User: What surface does my antibody Fv cover on this CDI immunity protein domain-containing protein from Paracoccus alcaliphilus?

Target: MNHQRISLPDHLHPVETYFNWISSDDLLRALENFSSGRGFNIEDNTCSFPSDIAEDEGISEDTVDYIEFWSYSGNEEVRVGFDSFEDIIMQISHIEIEKTPENAKLIGDLVKKITSHLKRNA

Starting Fv: VH: EVKLVESGGGLVQPGGSLRLSCATSGFTISRSVMAWVRQPPGKALEWLAFIINLSDTETTDYSASVKGRFTISRDNSQSILYLQMNTLRAEDSATYYCARSKFGSLSLGYWGQGTLVTVSA VL: QVLMTQTPLSLPVSLGDQASISCRSSQSLLYKYSKDNLEWYLQKPGQSPKLLIYKASNRDSGVPDRFSGSGSGTDFTLKISRVEAEDLGVYYCFQVLEVPFTFGGGTKLEIK

Expert: It covers an acidic helical stretch, Asp52 to Glu57, and a neighbouring strand and loop bearing Trp70 and Tyr72. Numbering is sequential along each chain, and binder residues are marked VH or VL. Every structure and binding outcome here comes from computation, not experiment.

User: Does VH F27Y/L54F give better affinity than the starting design?

Expert: VH Phe27 grazes target Glu55 and Asp56, and VH Leu54 rests on target Asp44. Predicted affinity is about equal, so the baseline stays. VH Tyr27 makes no stable contact, while VH Phe54 adds target Tyr72 without evident net benefit.

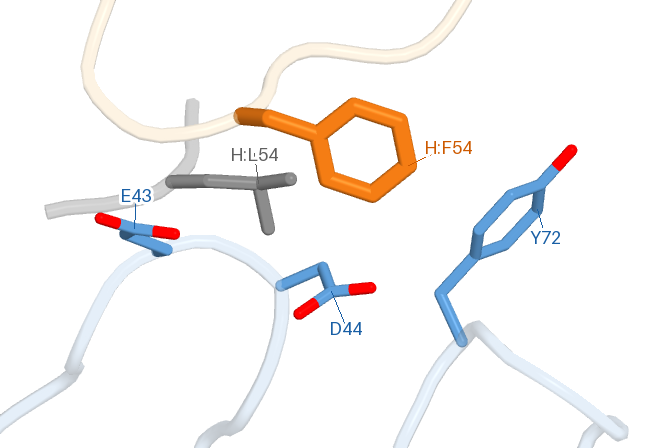
VH L54F is shown with target Glu43, Asp44 and Tyr72, with the old side chain gray, the new one orange and target residues blue. Only one of the repeated predictions is pictured each time, with dashes for its possible hydrogen bonds; only those that persist from model to model count as bonds in the text.

User: Does VH F103I with VL S34F reduce affinity?

Expert: VH Phe103 lies against target Ser48, Ile53, Asp56, Glu57 and Glu68; VL Ser34 brushes target Asn75 and Glu76. Predicted affinity increases, making this the baseline. VH Ile103 meets target Asp52 and Asp56, shifting its backbone hydrogen bond from Glu57 to Asp56, and VL Phe34 covers target Glu76. Either replacement could be improving the fit.

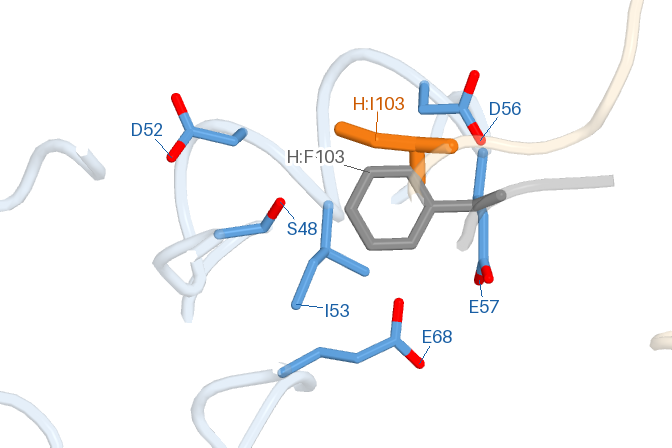
VH F103I is shown with target Ser48, Asp52, Ile53, Asp56, Glu57 and Glu68.

User: Is VH L106F with VL Y54F predicted to be the better binder?

Expert: VH Leu106 contacts target Trp70, Tyr72 and Asn75; framework VL Tyr54 skims target Glu77 and Arg79. This variant is predicted worse and is dropped. VH Phe106 keeps those neighbours but loses the backbone hydrogen bond to target Asn75, perhaps because the ring displaces the loop.

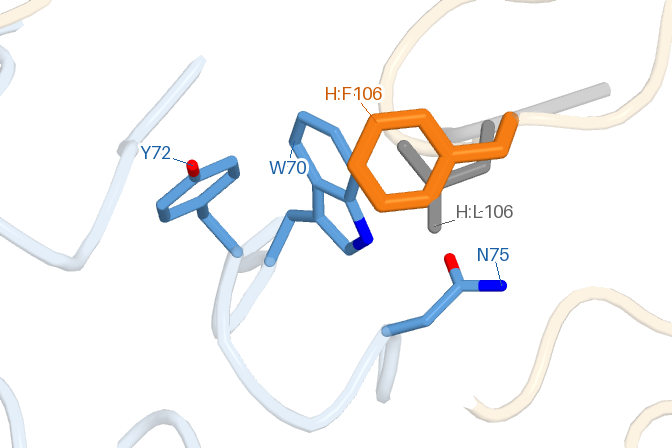
VH L106F is shown with target Trp70, Tyr72 and Asn75.

User: Is VH S55G/D56N/K102R worth synthesizing for tighter binding?

Expert: VH Ser55 grazes target Glu43, VH Asp56 has no stable partner, and VH Lys102 brushes target Asp56 and Glu57. It is likely worth it: predicted binding improves, and this becomes the baseline. VH Gly55 hydrogen-bonds to target Glu43, backbone to backbone, and VH Arg102 forms a salt bridge with target Glu57. VH Asn56 stays unengaged but removes a negative charge. Glycine's flexibility and better charge matching may both help.

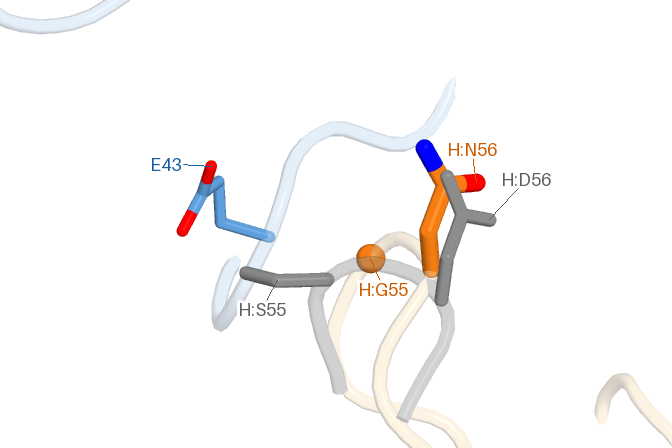
VH S55G/D56N is shown with target Glu43.

User: What's the binding outcome of VH R102T with VL F34W?

Expert: VH Arg102 pairs with target Glu57, and VL Phe34 lies on target Glu76 and Glu77. A reduction is predicted, so the baseline holds. VL Trp34 reaches target Asp10 and His13 and hydrogen-bonds to Glu76, but VH Thr102 cannot form the salt bridge, which probably outweighs those gains.

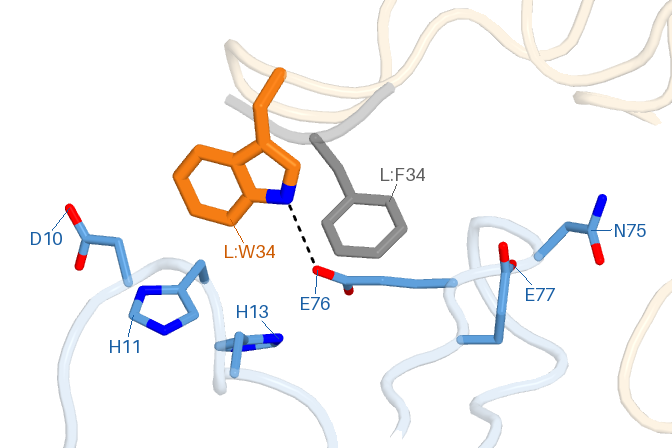
VL F34W is shown with target Asp10, His13, Glu76 and Glu77.

User: Does VH I52V/G55R/R102N give better affinity than the baseline?

Expert: VH Ile52 sits against target Trp70 and Tyr72, while VH Gly55 and Arg102 hold target Glu43 and Glu57, respectively. Predicted affinity is far poorer, and the baseline stays. The Fv cannot be placed reliably, so contacts cannot explain the loss.

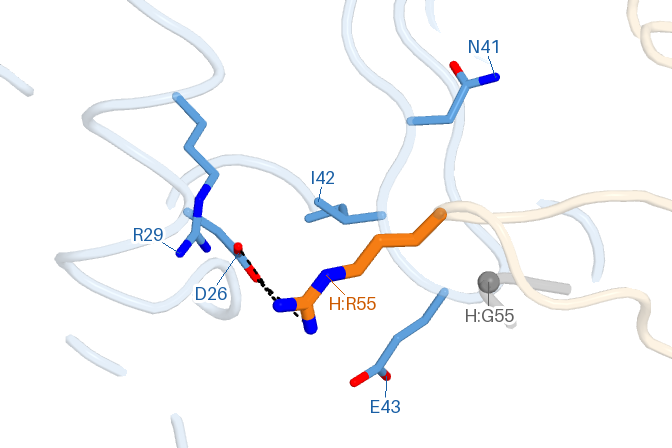
VH G55R is shown with target Asp26, Arg29, Asn41, Ile42 and Glu43.

User: Does VH I52F/R102L with VL Y31W reduce affinity?

Expert: VH Ile52 touches the target's aromatic pair and VH Arg102 its Glu57; VL Tyr31 lies along target Ser73, Gly74 and Glu76, hydrogen-bonding to Ser73. Predicted affinity falls sharply, so nothing carries forward. VH Phe52 trades target Trp70 for Asp44, VH Leu102 disengages, and VL Trp31 bonds to target Glu76 instead. VH Arg100 also loses its bridge to target Glu57, suggesting that both packing and charge pairing suffer.

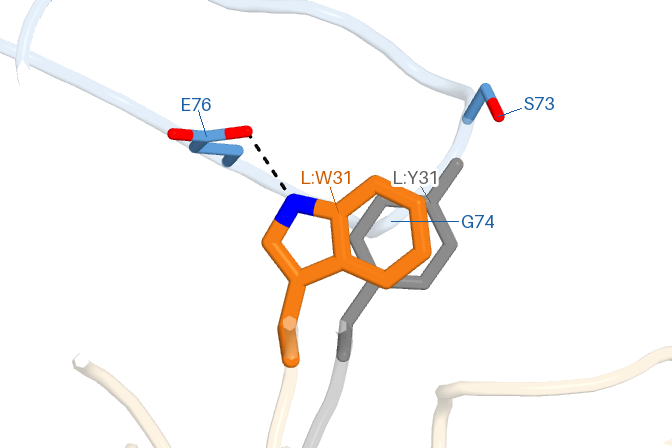
VL Y31W is shown with target Ser73, Gly74 and Glu76.

User: Is VH R31E predicted to be the better binder?

Expert: VH Arg31, in CDR-H1, forms a salt bridge with target Asp56. The variant is predicted worse, so arginine stays. VH Glu31 finds no partner, and VH Arg100 and Arg102 lose their bridges to target Glu57, though the former picks up target Asp56. The acidic helix probably repels the new carboxylate.

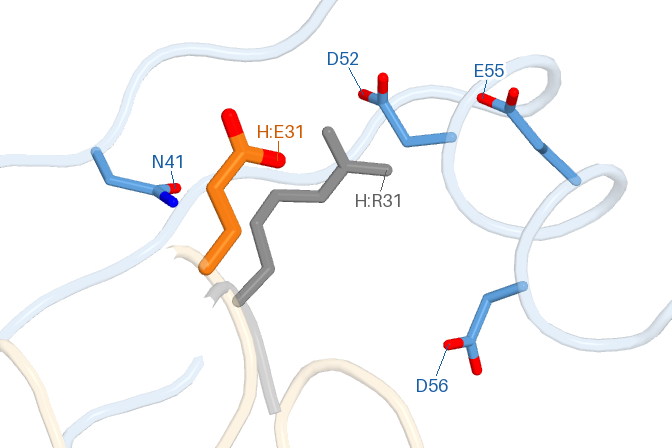
VH R31E is shown with target Asn41, Asp52, Glu55 and Asp56.

User: Is VH I103L/G104L worth making for tighter binding?

Expert: In CDR-H3, VH Ile103 contacts target Ile53, Asp56 and Glu57, and VH Gly104 skims target Glu68, Trp70 and Glu77. No, predicted binding is far worse, and the baseline stands. VH Leu104 gains packing against target Glu68 and Trp70, but target Glu57 loses its hydrogen bond to the VH 103 backbone and its bridge to VH Arg100. Added bulk may unseat the loop.

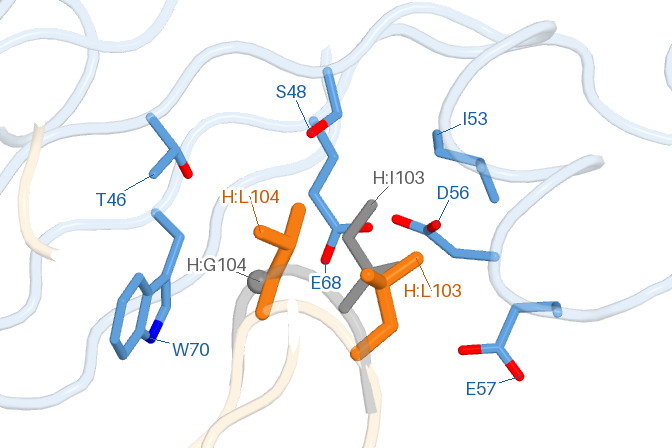
VH I103L/G104L is shown with target Ile53, Asp56, Glu57, Glu68 and Trp70.

User: What's the outcome of VH G55A/I103F with VL F34S?

Expert: VH Gly55 bonds to target Glu43, VH Ile103 sits on the acidic helix, and VL Phe34 covers target Glu76 and Glu77. A large reduction in binding is predicted, so the variant is dropped. VH Ala55 loses the backbone bond, VH Phe103 adds target Ser48, and VL Ser34 makes only glancing contact. The VH Arg102 bridge also goes, so several losses may add up.

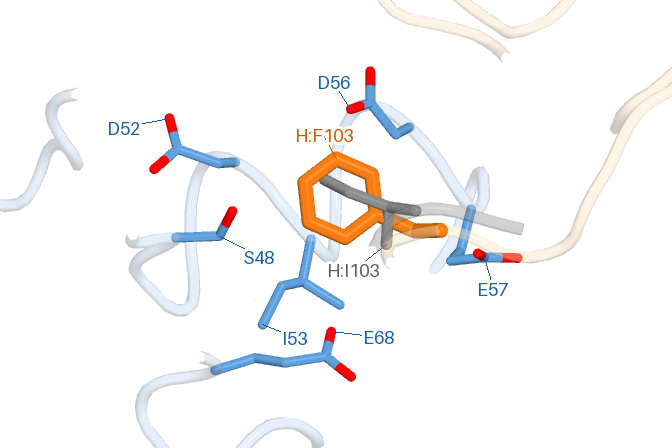
VH I103F is shown with target Ser48, Ile53, Asp56 and Glu57.

User: Does VH T28M with VL Y31F improve affinity?

Expert: VH Thr28 brushes target Glu55 and Asp56, and VL Tyr31 hydrogen-bonds to target Ser73. Predicted affinity is poorer, leaving the baseline unchanged. VH Met28 remains peripheral, while VL Phe31 keeps the packing without the hydrogen bond, suggesting that the hydroxyl matters.

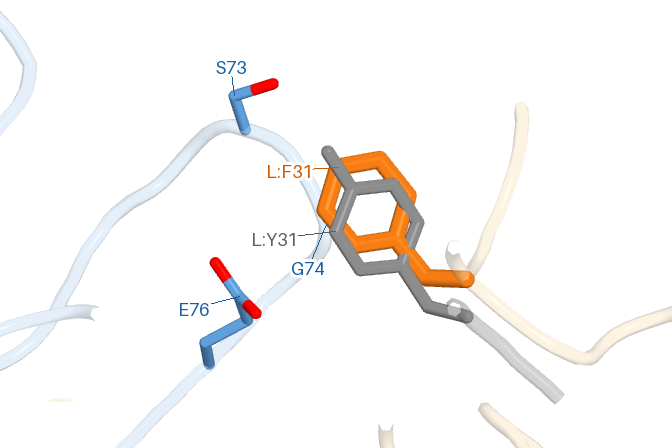
VL Y31F is shown with target Ser73, Gly74 and Glu76.

User: Does VH G26K/I103F/Y110D reduce affinity?

Expert: VH Gly26 grazes the acidic helix, VH Ile103 rests on it, and VH Tyr110 hydrogen-bonds to target Glu57. Yes, modelled affinity decreases, and the baseline holds. VH Lys26 and Asp110 make no stable contact, and VH Phe103 leaves target Glu57 for Ser48 and Glu68. A looser hold on Glu57 is a plausible cause.

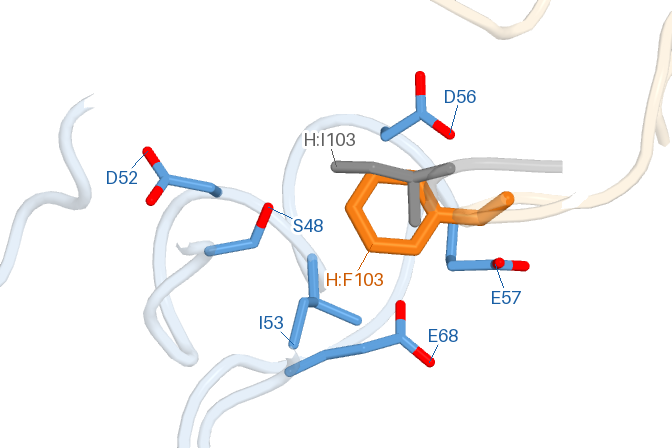
VH I103F is shown with target Ser48, Ile53, Asp56, Glu57 and Glu68.

User: Is VH N56D with VL K32Y predicted to bind better?

Expert: Neither VH Asn56 nor VL Lys32 steadily touches the target. The variant is predicted worse and is set aside. The new residues make no stable contact either, but both make the Fv more negative, which may be unfavorable near this acidic surface.

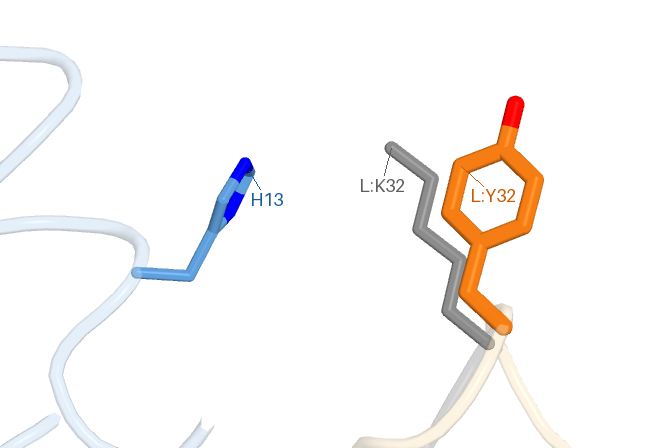
VL K32Y is shown with target His13.

User: Is VH I52S worth synthesizing?

Expert: VH Ile52, in CDR-H2, nestles against target Trp70 and Tyr72. No, binding is expected to be far worse, so isoleucine stays. Serine loses both contacts, and the VH Gly55 backbone bond disappears. A small polar side chain probably cannot brace the loop against those rings.

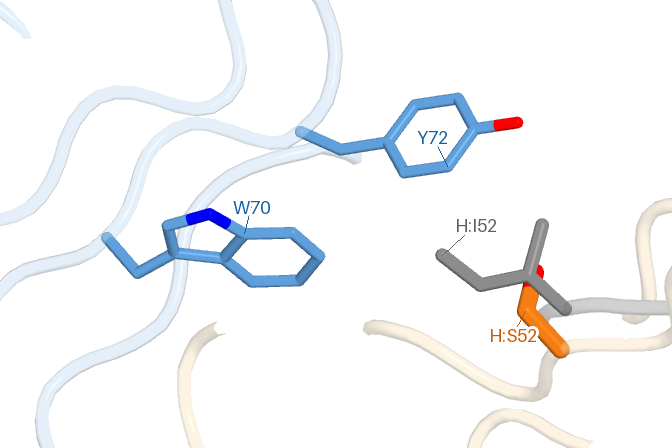
VH I52S is shown with target Trp70 and Tyr72.

User: What's the binding outcome of VH G109F?

Expert: VH Gly109, in CDR-H3, has no lasting target contact. An improvement is predicted, and this becomes the baseline. VH Phe109 has none either, but the VH Arg100 salt bridge and VH Ile103 backbone bond move from target Glu57 to Asp56. The effect may be indirect, through loop shape.

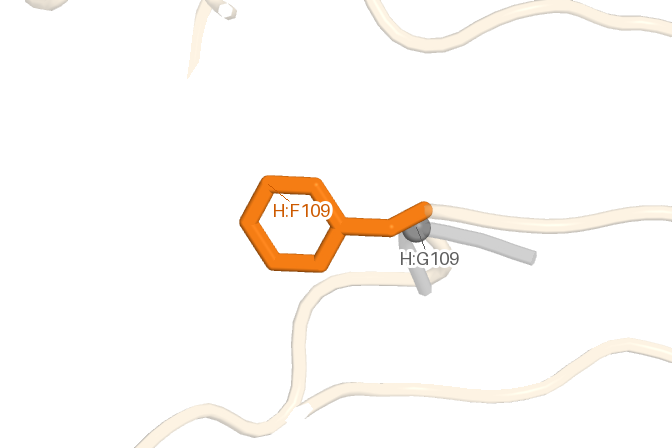
VH G109F is shown, with no target residue close enough to draw.

User: Which design is best overall?

Expert: It carries VH S55G/D56N/K102R/F103I/G109F and VL S34F, and is predicted to bind far better than the start, with a confidently modelled interface.

Final Fv: VH: EVKLVESGGGLVQPGGSLRLSCATSGFTISRSVMAWVRQPPGKALEWLAFIINLGNTETTDYSASVKGRFTISRDNSQSILYLQMNTLRAEDSATYYCARSRIGSLSLFYWGQGTLVTVSA VL: QVLMTQTPLSLPVSLGDQASISCRSSQSLLYKYFKDNLEWYLQKPGQSPKLLIYKASNRDSGVPDRFSGSGSGTDFTLKISRVEAEDLGVYYCFQVLEVPFTFGGGTKLEIK

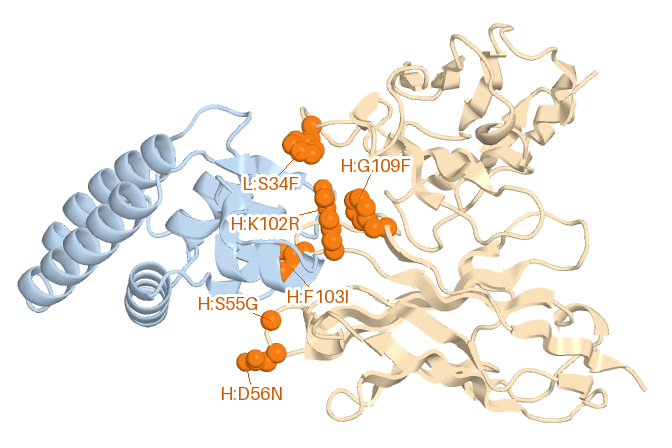
The final complex shows the target in pale blue, the binder in pale orange and side chains that differ from the start as orange spheres.

User: What does this target want from a binder?

Expert: The predictions favor arginines at VH 31, 100 and 102 facing the acidic helix, and medium-sized aliphatic side chains, VH Ile52 and Leu106, against target Trp70 and Tyr72. Single replacements directly support VH Arg31, Ile52 and the noncontacting Phe109.

Less certainly, since these positions change in combinations, they favor VH Ile103 and Tyr110 on the helix, glycines at VH 55 and 104 for close backbone approach, and VL Tyr31 and Phe34 along target Ser73 to Glu76. They disfavor added negative charge, shrinking or enlarging VH Ile52, giving up VH Arg102, and crowding VH 103 to 106 with larger side chains.